The target is a bacterial Phage-Barnase-EndoU-ColicinE5/D-RelE like nuclease 2 domain-containing protein.

Target sequence: MITLFPCPYLQREVILTLEREQHITERHPDLLPQYKQYLAETLLKPLLMRRSRRANNALLFSRWFDEIRRGHYVVISVITDTVPNIHPWIITAHLSRRMSKGDIIWQRL

Starting nanobody, numbered sequentially along the chain: AVQLQASGGGFVQPGGSLRLSCAASGFTVSKKIMGWFRQAPGKEREFVSAIGRNSGSAFYADSVKGRFTISRDNSKNTVYLQMNSLRAEDTATYYCAADGNGDYFDQNDLDLLYWGQGTQVTVSS

Predicted structure:
Amino acid sequence: MITLFPCPYLQREVILTLEREQHITERHPDLLPQYKQYLAETLLKPLLMRRSRRANNALLFSRWFDEIRRGHYVVISVITDTVPNIHPWIITAHLSRRMSKGDIIWQRL
Amino acid sequence: AVQLQASGGGFVQPGGSLRLSCAASGFTVSKKIMGWFRQAPGKEREFVSAIGRNSGSAFYADSVKGRFTISRDNSKNTVYLQMNSLRAEDTATYYCAADGNGDYFDQNDLDLLYWGQGTQVTVSS
């Protein structure tokens, strides 16, 4: 069972599997399950996108939300393997008070 | 007011084909993730297929891969499910769904989806 998130930057839907959703919920209970809508908003209209320094095929989508615990970034790590039959998928996500490290690909002004 | 109208069900022999249609009003189908679910008597509603907002992004349950094709005609604001090589286990009421609140399509929380009325598909010899 999966969740599908539109991602205009990738021009594809990003997959969140039940297994990955449970993993994020266990590791980051301050984010899931209560803020799942903010994953959707971050992928729809990210403020910052960075390439992960840990994995070349991972992109970091970030967006700030004033209403999350007095202001946090939602940071989503997406595996973007470009093999035609593999959809992008969320490996993890977390809240952060500061910008994630990584090479900036794109930033909304 | 989102409305979805599924149609095209019927009686068919095993190995046969049907095409289901889902006409939408109150929104533009290309701006939502659209999908098909089915429910057999006494069973839970299950995912069949979804089509993403981007052309050509289609998703299928393993049980229907290679036999069913989801498609969209934006000029008619309609989504289709072409069902080939039908089997008795495909017998169900088929429902069209759209992503609703949250702008995502969650197979794990059906209450977040907008639903149409179902159309009956019966596969029997």

All structures and binding effects here are computed predictions, and experiments might show otherwise.

The design with G to T at position 52 and F to I at position 59 looks like a far worse predicted binder than its parent, the starting nanobody. Both positions lie in CDR2, where G52 grazes target E13 and F59 rests against target L4, E13, I15 and H87. The variant cannot be placed reliably on the target, so either added bulk or the lost ring could be responsible.

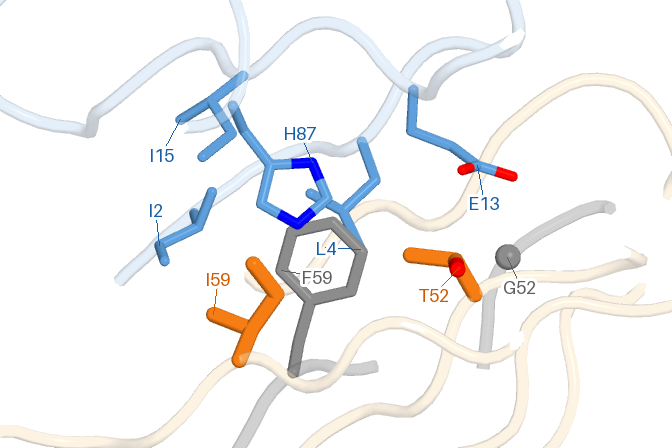
G to T at position 52 and F to I at position 59, with old side chains gray, new ones orange, and target I2, L4, E13, I15 and H87 blue. These views use one predicted model apiece and draw its polar contacts as dashes; the text follows the consensus of the predictions, so the two can differ.

Combining F to Y at position 59 with Q to P at position 107 seems to hurt predicted binding. In the parent's CDR3, Q107 forms a main-chain hydrogen bond with target I2. Proline restricts the backbone and lacks an amide hydrogen, which may disrupt this pairing, but there is no dependable structure, and the hydroxyl added at 59 could also contribute.

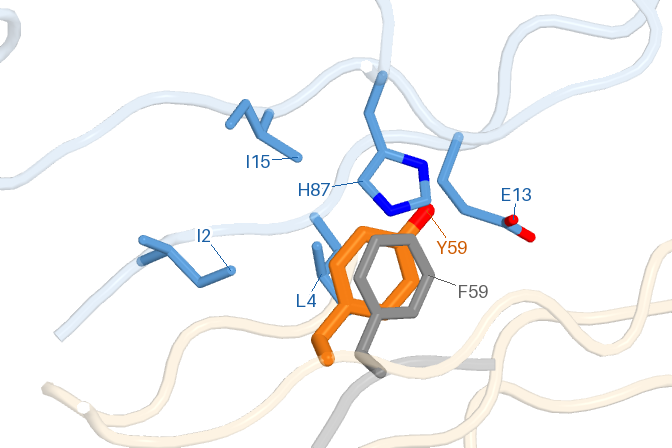
F to Y at position 59, beside target I2, L4, E13, I15 and H87.

Here R to N at position 53 sharply lowers predicted binding. R53, in CDR2, lies against target P6 and hydrogen bonds through its backbone to target E13. The new contacts are uncertain, but asparagine is probably too short to replace arginine's long hydrocarbon stem against the proline ring.

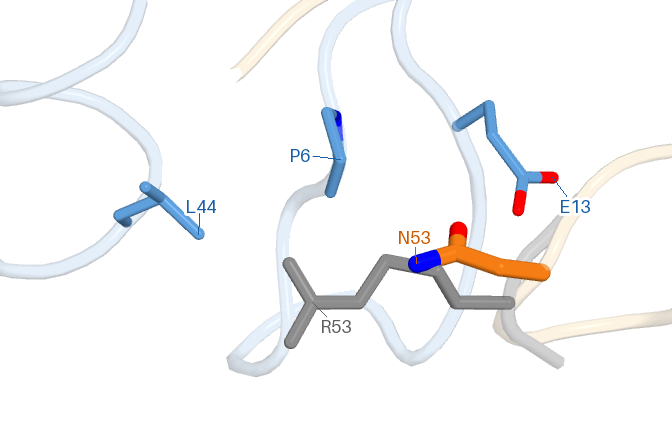
R to N at position 53, with target P6, E13 and L44.

R to Q at position 53 with F to L at position 105 counts as a heavy loss for predicted binding. Glutamine shortens the side chain that meets target P6, while leucine replaces a CDR3 residue whose backbone pairs with target L4. No convincing complex emerges, and the two effects cannot be separated.

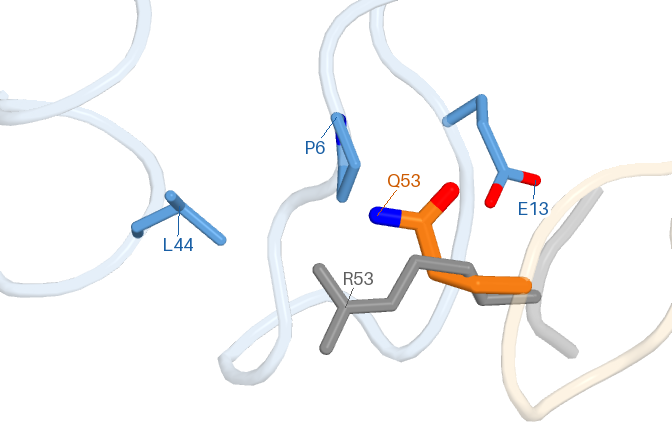
R to Q at position 53, overlaid on the parent's pose near target P6, E13 and L44.

The design with Q to S at position 107, built from the same parent, is predicted to be the stronger binder. Serine gives up glutamine's packing against target I2 but keeps the main-chain pairing and adds a side-chain hydrogen bond to that residue's backbone. A short hydroxyl side chain seems well suited to a backbone so close by. This design becomes the parent.

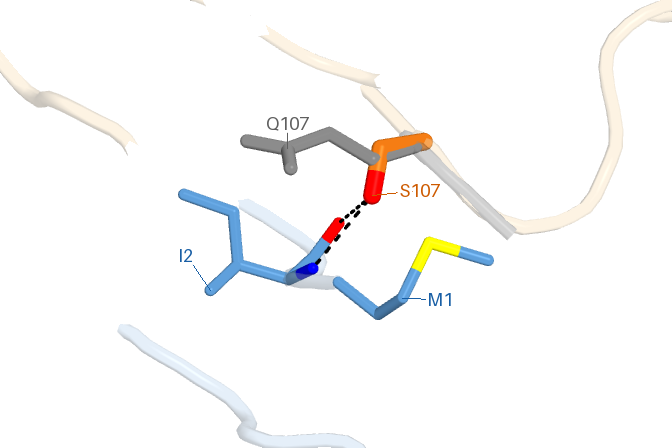
Q to S at position 107, beside target M1 and I2.

With V to F at position 29 and D to E at position 99, predicted affinity improves. Position 29, in CDR1, makes no lasting target contact with either side chain. In CDR3, the longer E99 just reaches target P6, whereas D99 has no stable contact. So small a difference does not explain the gain. Both substitutions are carried forward.

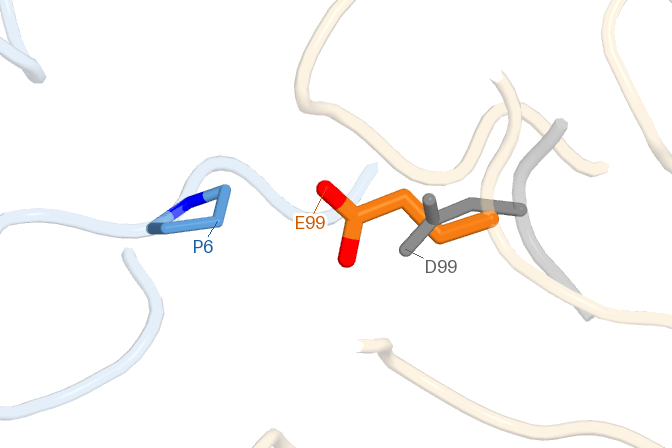
D to E at position 99, near target P6.

The design with F to S at position 105 looks like a far worse binder in the predictions. In this parent, F105 both pairs with the backbone of target L4 and packs against that residue. Serine could in principle keep the hydrogen bond, yet no reliable binding mode remains, suggesting that the ring supplies important packing or supports the loop.

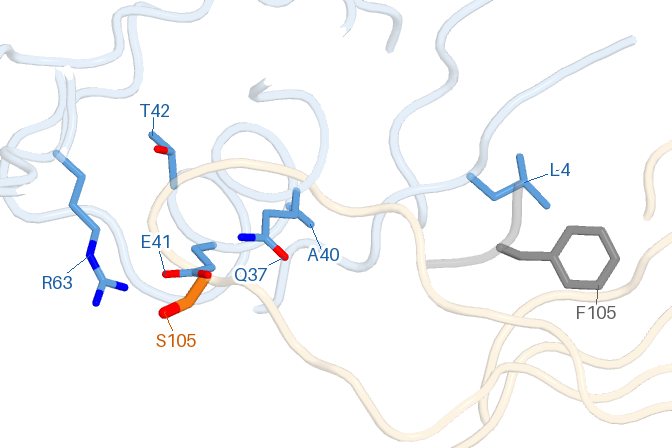
F to S at position 105, overlaid on the parent's pose near target L4, Q37, A40 and E41.

Pairing A to W at position 50 with S to E at position 107 seems to hurt modelled binding badly. A50, in CDR2, only brushes target L4, and tryptophan may not fit there. Glutamate removes the hydroxyl that bonds to the backbone of target I2. With the variant's placement unresolved, either explanation is possible.

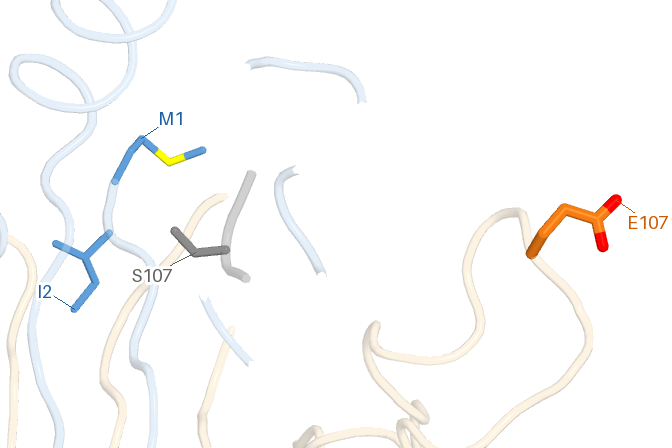
S to E at position 107, overlaid on the parent's pose beside target M1 and I2.

Here I to F at position 33 and R to W at position 53 greatly lower predicted binding. I33, in CDR1, nestles against target L4, P6 and E13, and R53 shares the contact with that proline. Two large rings may overcrowd this patch, although no trustworthy structure shows where they sit.

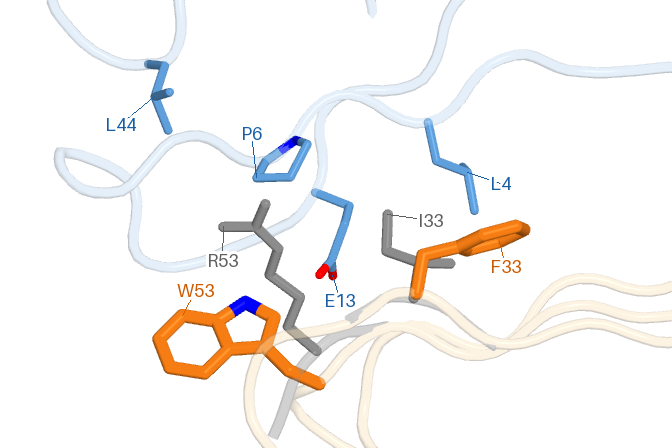
I to F at position 33 and R to W at position 53, overlaid on the parent's pose near target L4, P6 and E13.

Y to V at position 104 with D to I at position 106 amounts to a large loss in expected binding. In the parent's CDR3, Y104 spreads across target T3, F5, K36, Q37 and A40, while D106 hydrogen bonds to target T3 and forms a salt bridge with target K36. The new interface is undefined, but valine's short reach and isoleucine's lack of charge are both plausible causes.

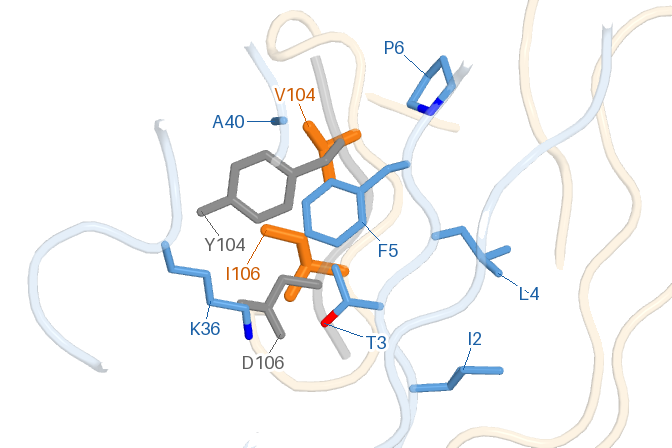
Y to V at position 104 and D to I at position 106, with target T3, F5, K36 and A40.

Built from the same parent, the design with G to R at position 52 is by far the weaker predicted binder. G52 makes only glancing contact with target E13. Arginine might seem a natural partner for that acid, yet the design finds no settled orientation. Glycine's small size or backbone freedom probably matters more than a matching charge.

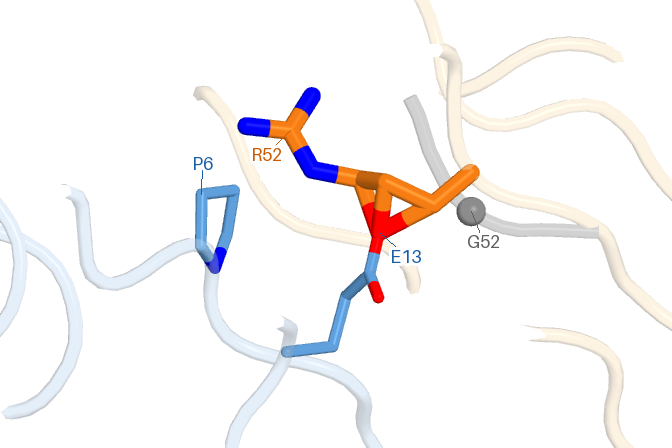
G to R at position 52, near target P6 and E13.

With F to L at position 59 and F to V at position 105, computed affinity worsens greatly. Both parent rings touch target L4, and F59 also covers target I2, E13, I15 and H87. The replacements remain nonpolar but give no credible complex, which suggests that size or flat shape matters at one or both sites.

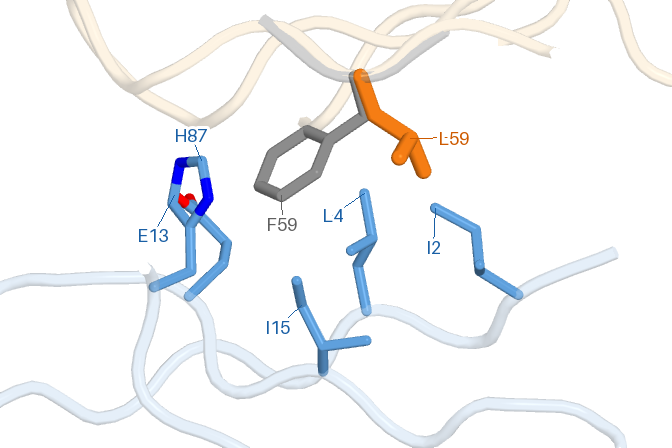
F to L at position 59, overlaid on the parent's pose beside target I2, L4, E13, I15 and H87.

The design with G to E at position 52 and F to Y at position 59 looks like a far worse predicted binder than the parent. Its contacts cannot be assigned. Glutamate could repel nearby target E13, but designs with threonine and arginine at 52 also fare poorly, so losing glycine is the simpler explanation. The tyrosine's share is not isolated.

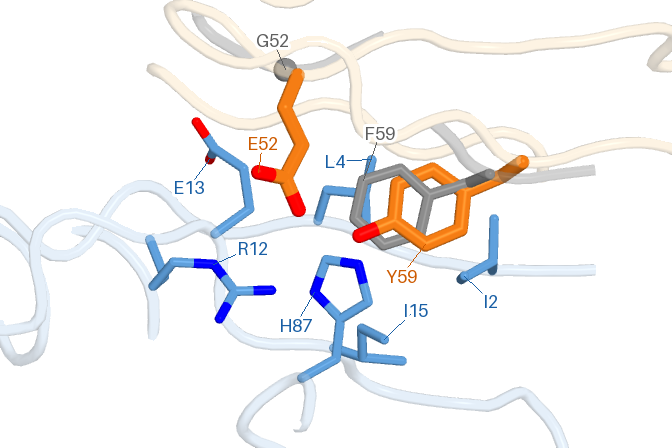
G to E at position 52 and F to Y at position 59, with target L4, R12, E13, I15 and H87.

Combining Y to S at position 104 with D to L at position 106 seems to hurt predicted binding severely. Serine is too small to span target strand and helix as Y104 does, and leucine cannot form a salt bridge with target K36. The bound arrangement is again unclear, and neither substitution can be singled out.

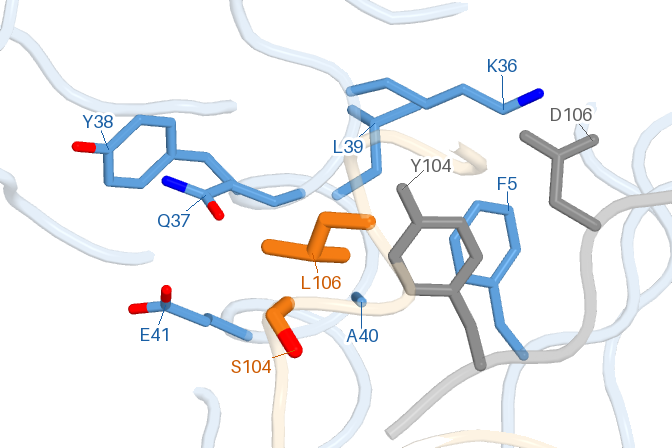
Y to S at position 104 and D to L at position 106, overlaid on the parent's pose near target F5, K36, Q37 and A40.

Here G to H at position 102 and D to N at position 103 raise predicted binding. In CDR3, H102 lightly touches target Q37 as well as the target A40 that glycine skims, and N103 keeps aspartate's packing against target L44. Farther away, the backbone of binder A58 gains a hydrogen bond to target H87. Removing a charge beside leucine may help, but the credit belongs to the pair, and both enter the parent.

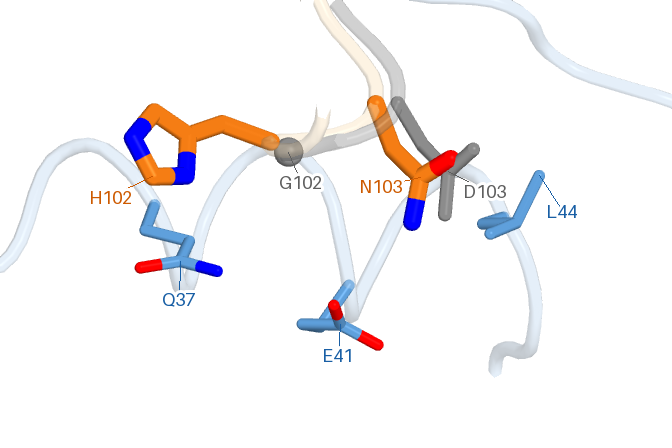
G to H at position 102 and D to N at position 103, with target Q37, E41 and L44.

G to T at position 52 with H to G at position 102 rates as a major loss for predicted binding. T52 presses on target E13, which glycine only grazes, and G102 no longer reaches target Q37. Binder S57 gains a hydrogen bond to target H87, but binder A58 loses its own, I33 leaves target P6, and F59 leaves target E13. Threonine may be displacing its neighbors, though removing histidine could also contribute.

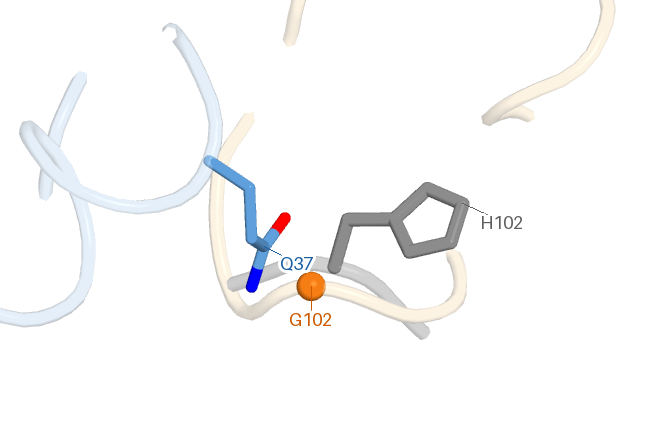
H to G at position 102, near target Q37.

The design with A to T at position 58 and F to Y at position 59 is predicted to bind neither more strongly nor more weakly than the parent, which is retained. In CDR2, T58 preserves the backbone hydrogen bond to target H87. Y59 keeps the ring's packing and adds a hydrogen bond to target E13, perhaps offset by the cost of shedding water. This tolerance suggests that the earlier Y59 designs suffer mainly from P107 and E52, although their parents differ.

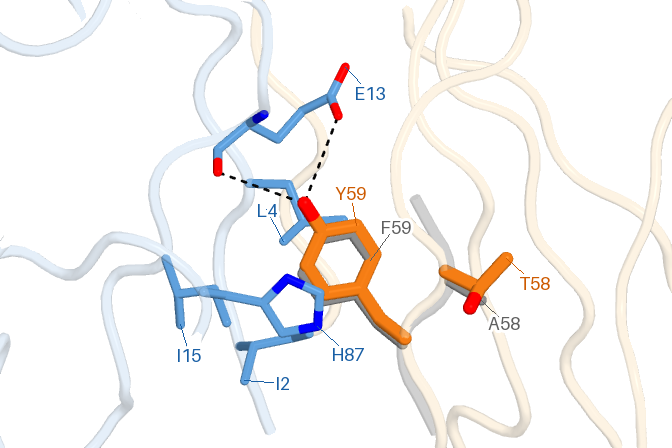
A to T at position 58 and F to Y at position 59, beside target I2, L4, E13, I15 and H87.

The best design of the series carries F29, E99, H102, N103 and S107. It has a confidently modelled interface and is predicted to bind far better than the starting nanobody.

Final sequence: AVQLQASGGGFVQPGGSLRLSCAASGFTFSKKIMGWFRQAPGKEREFVSAIGRNSGSAFYADSVKGRFTISRDNSKNTVYLQMNSLRAEDTATYYCAAEGNHNYFDSNDLDLLYWGQGTQVTVSS

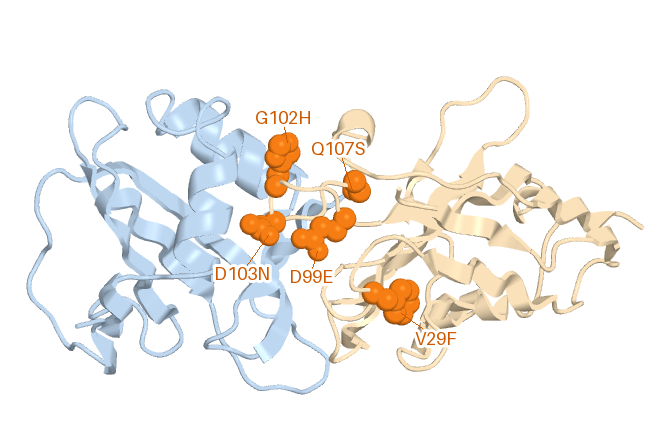
The final complex, with the target pale blue, the binder pale orange, and side chains that differ from the start as orange spheres.

Against this target, the predictions favor a CDR3 that pairs with the target's N-terminal strand, joining the backbones of binder positions 105 and 107 to target L4 and I2. Phenylalanine is preferred at 105, and serine, with its extra hydrogen bond, at 107. Alongside them, the favored designs keep a broad aromatic Y104 across target strand and helix and an acidic D106 facing target K36. Binder H102 with N103, and F29 with E99, are supported only as pairs.

Elsewhere on the binder, the predictions favor a compact nonpolar I33, glycine at 52, the long R53 against target P6, and an aromatic ring at 59, with framework F47 resting on target I2. They argue against adding a side chain at 52, shrinking the aromatic residues or replacing R53. Designs with proline or glutamate at 107, large rings at 33 or 50, or a nonpolar residue at 106 are also disfavored, though each of these is seen only alongside another substitution.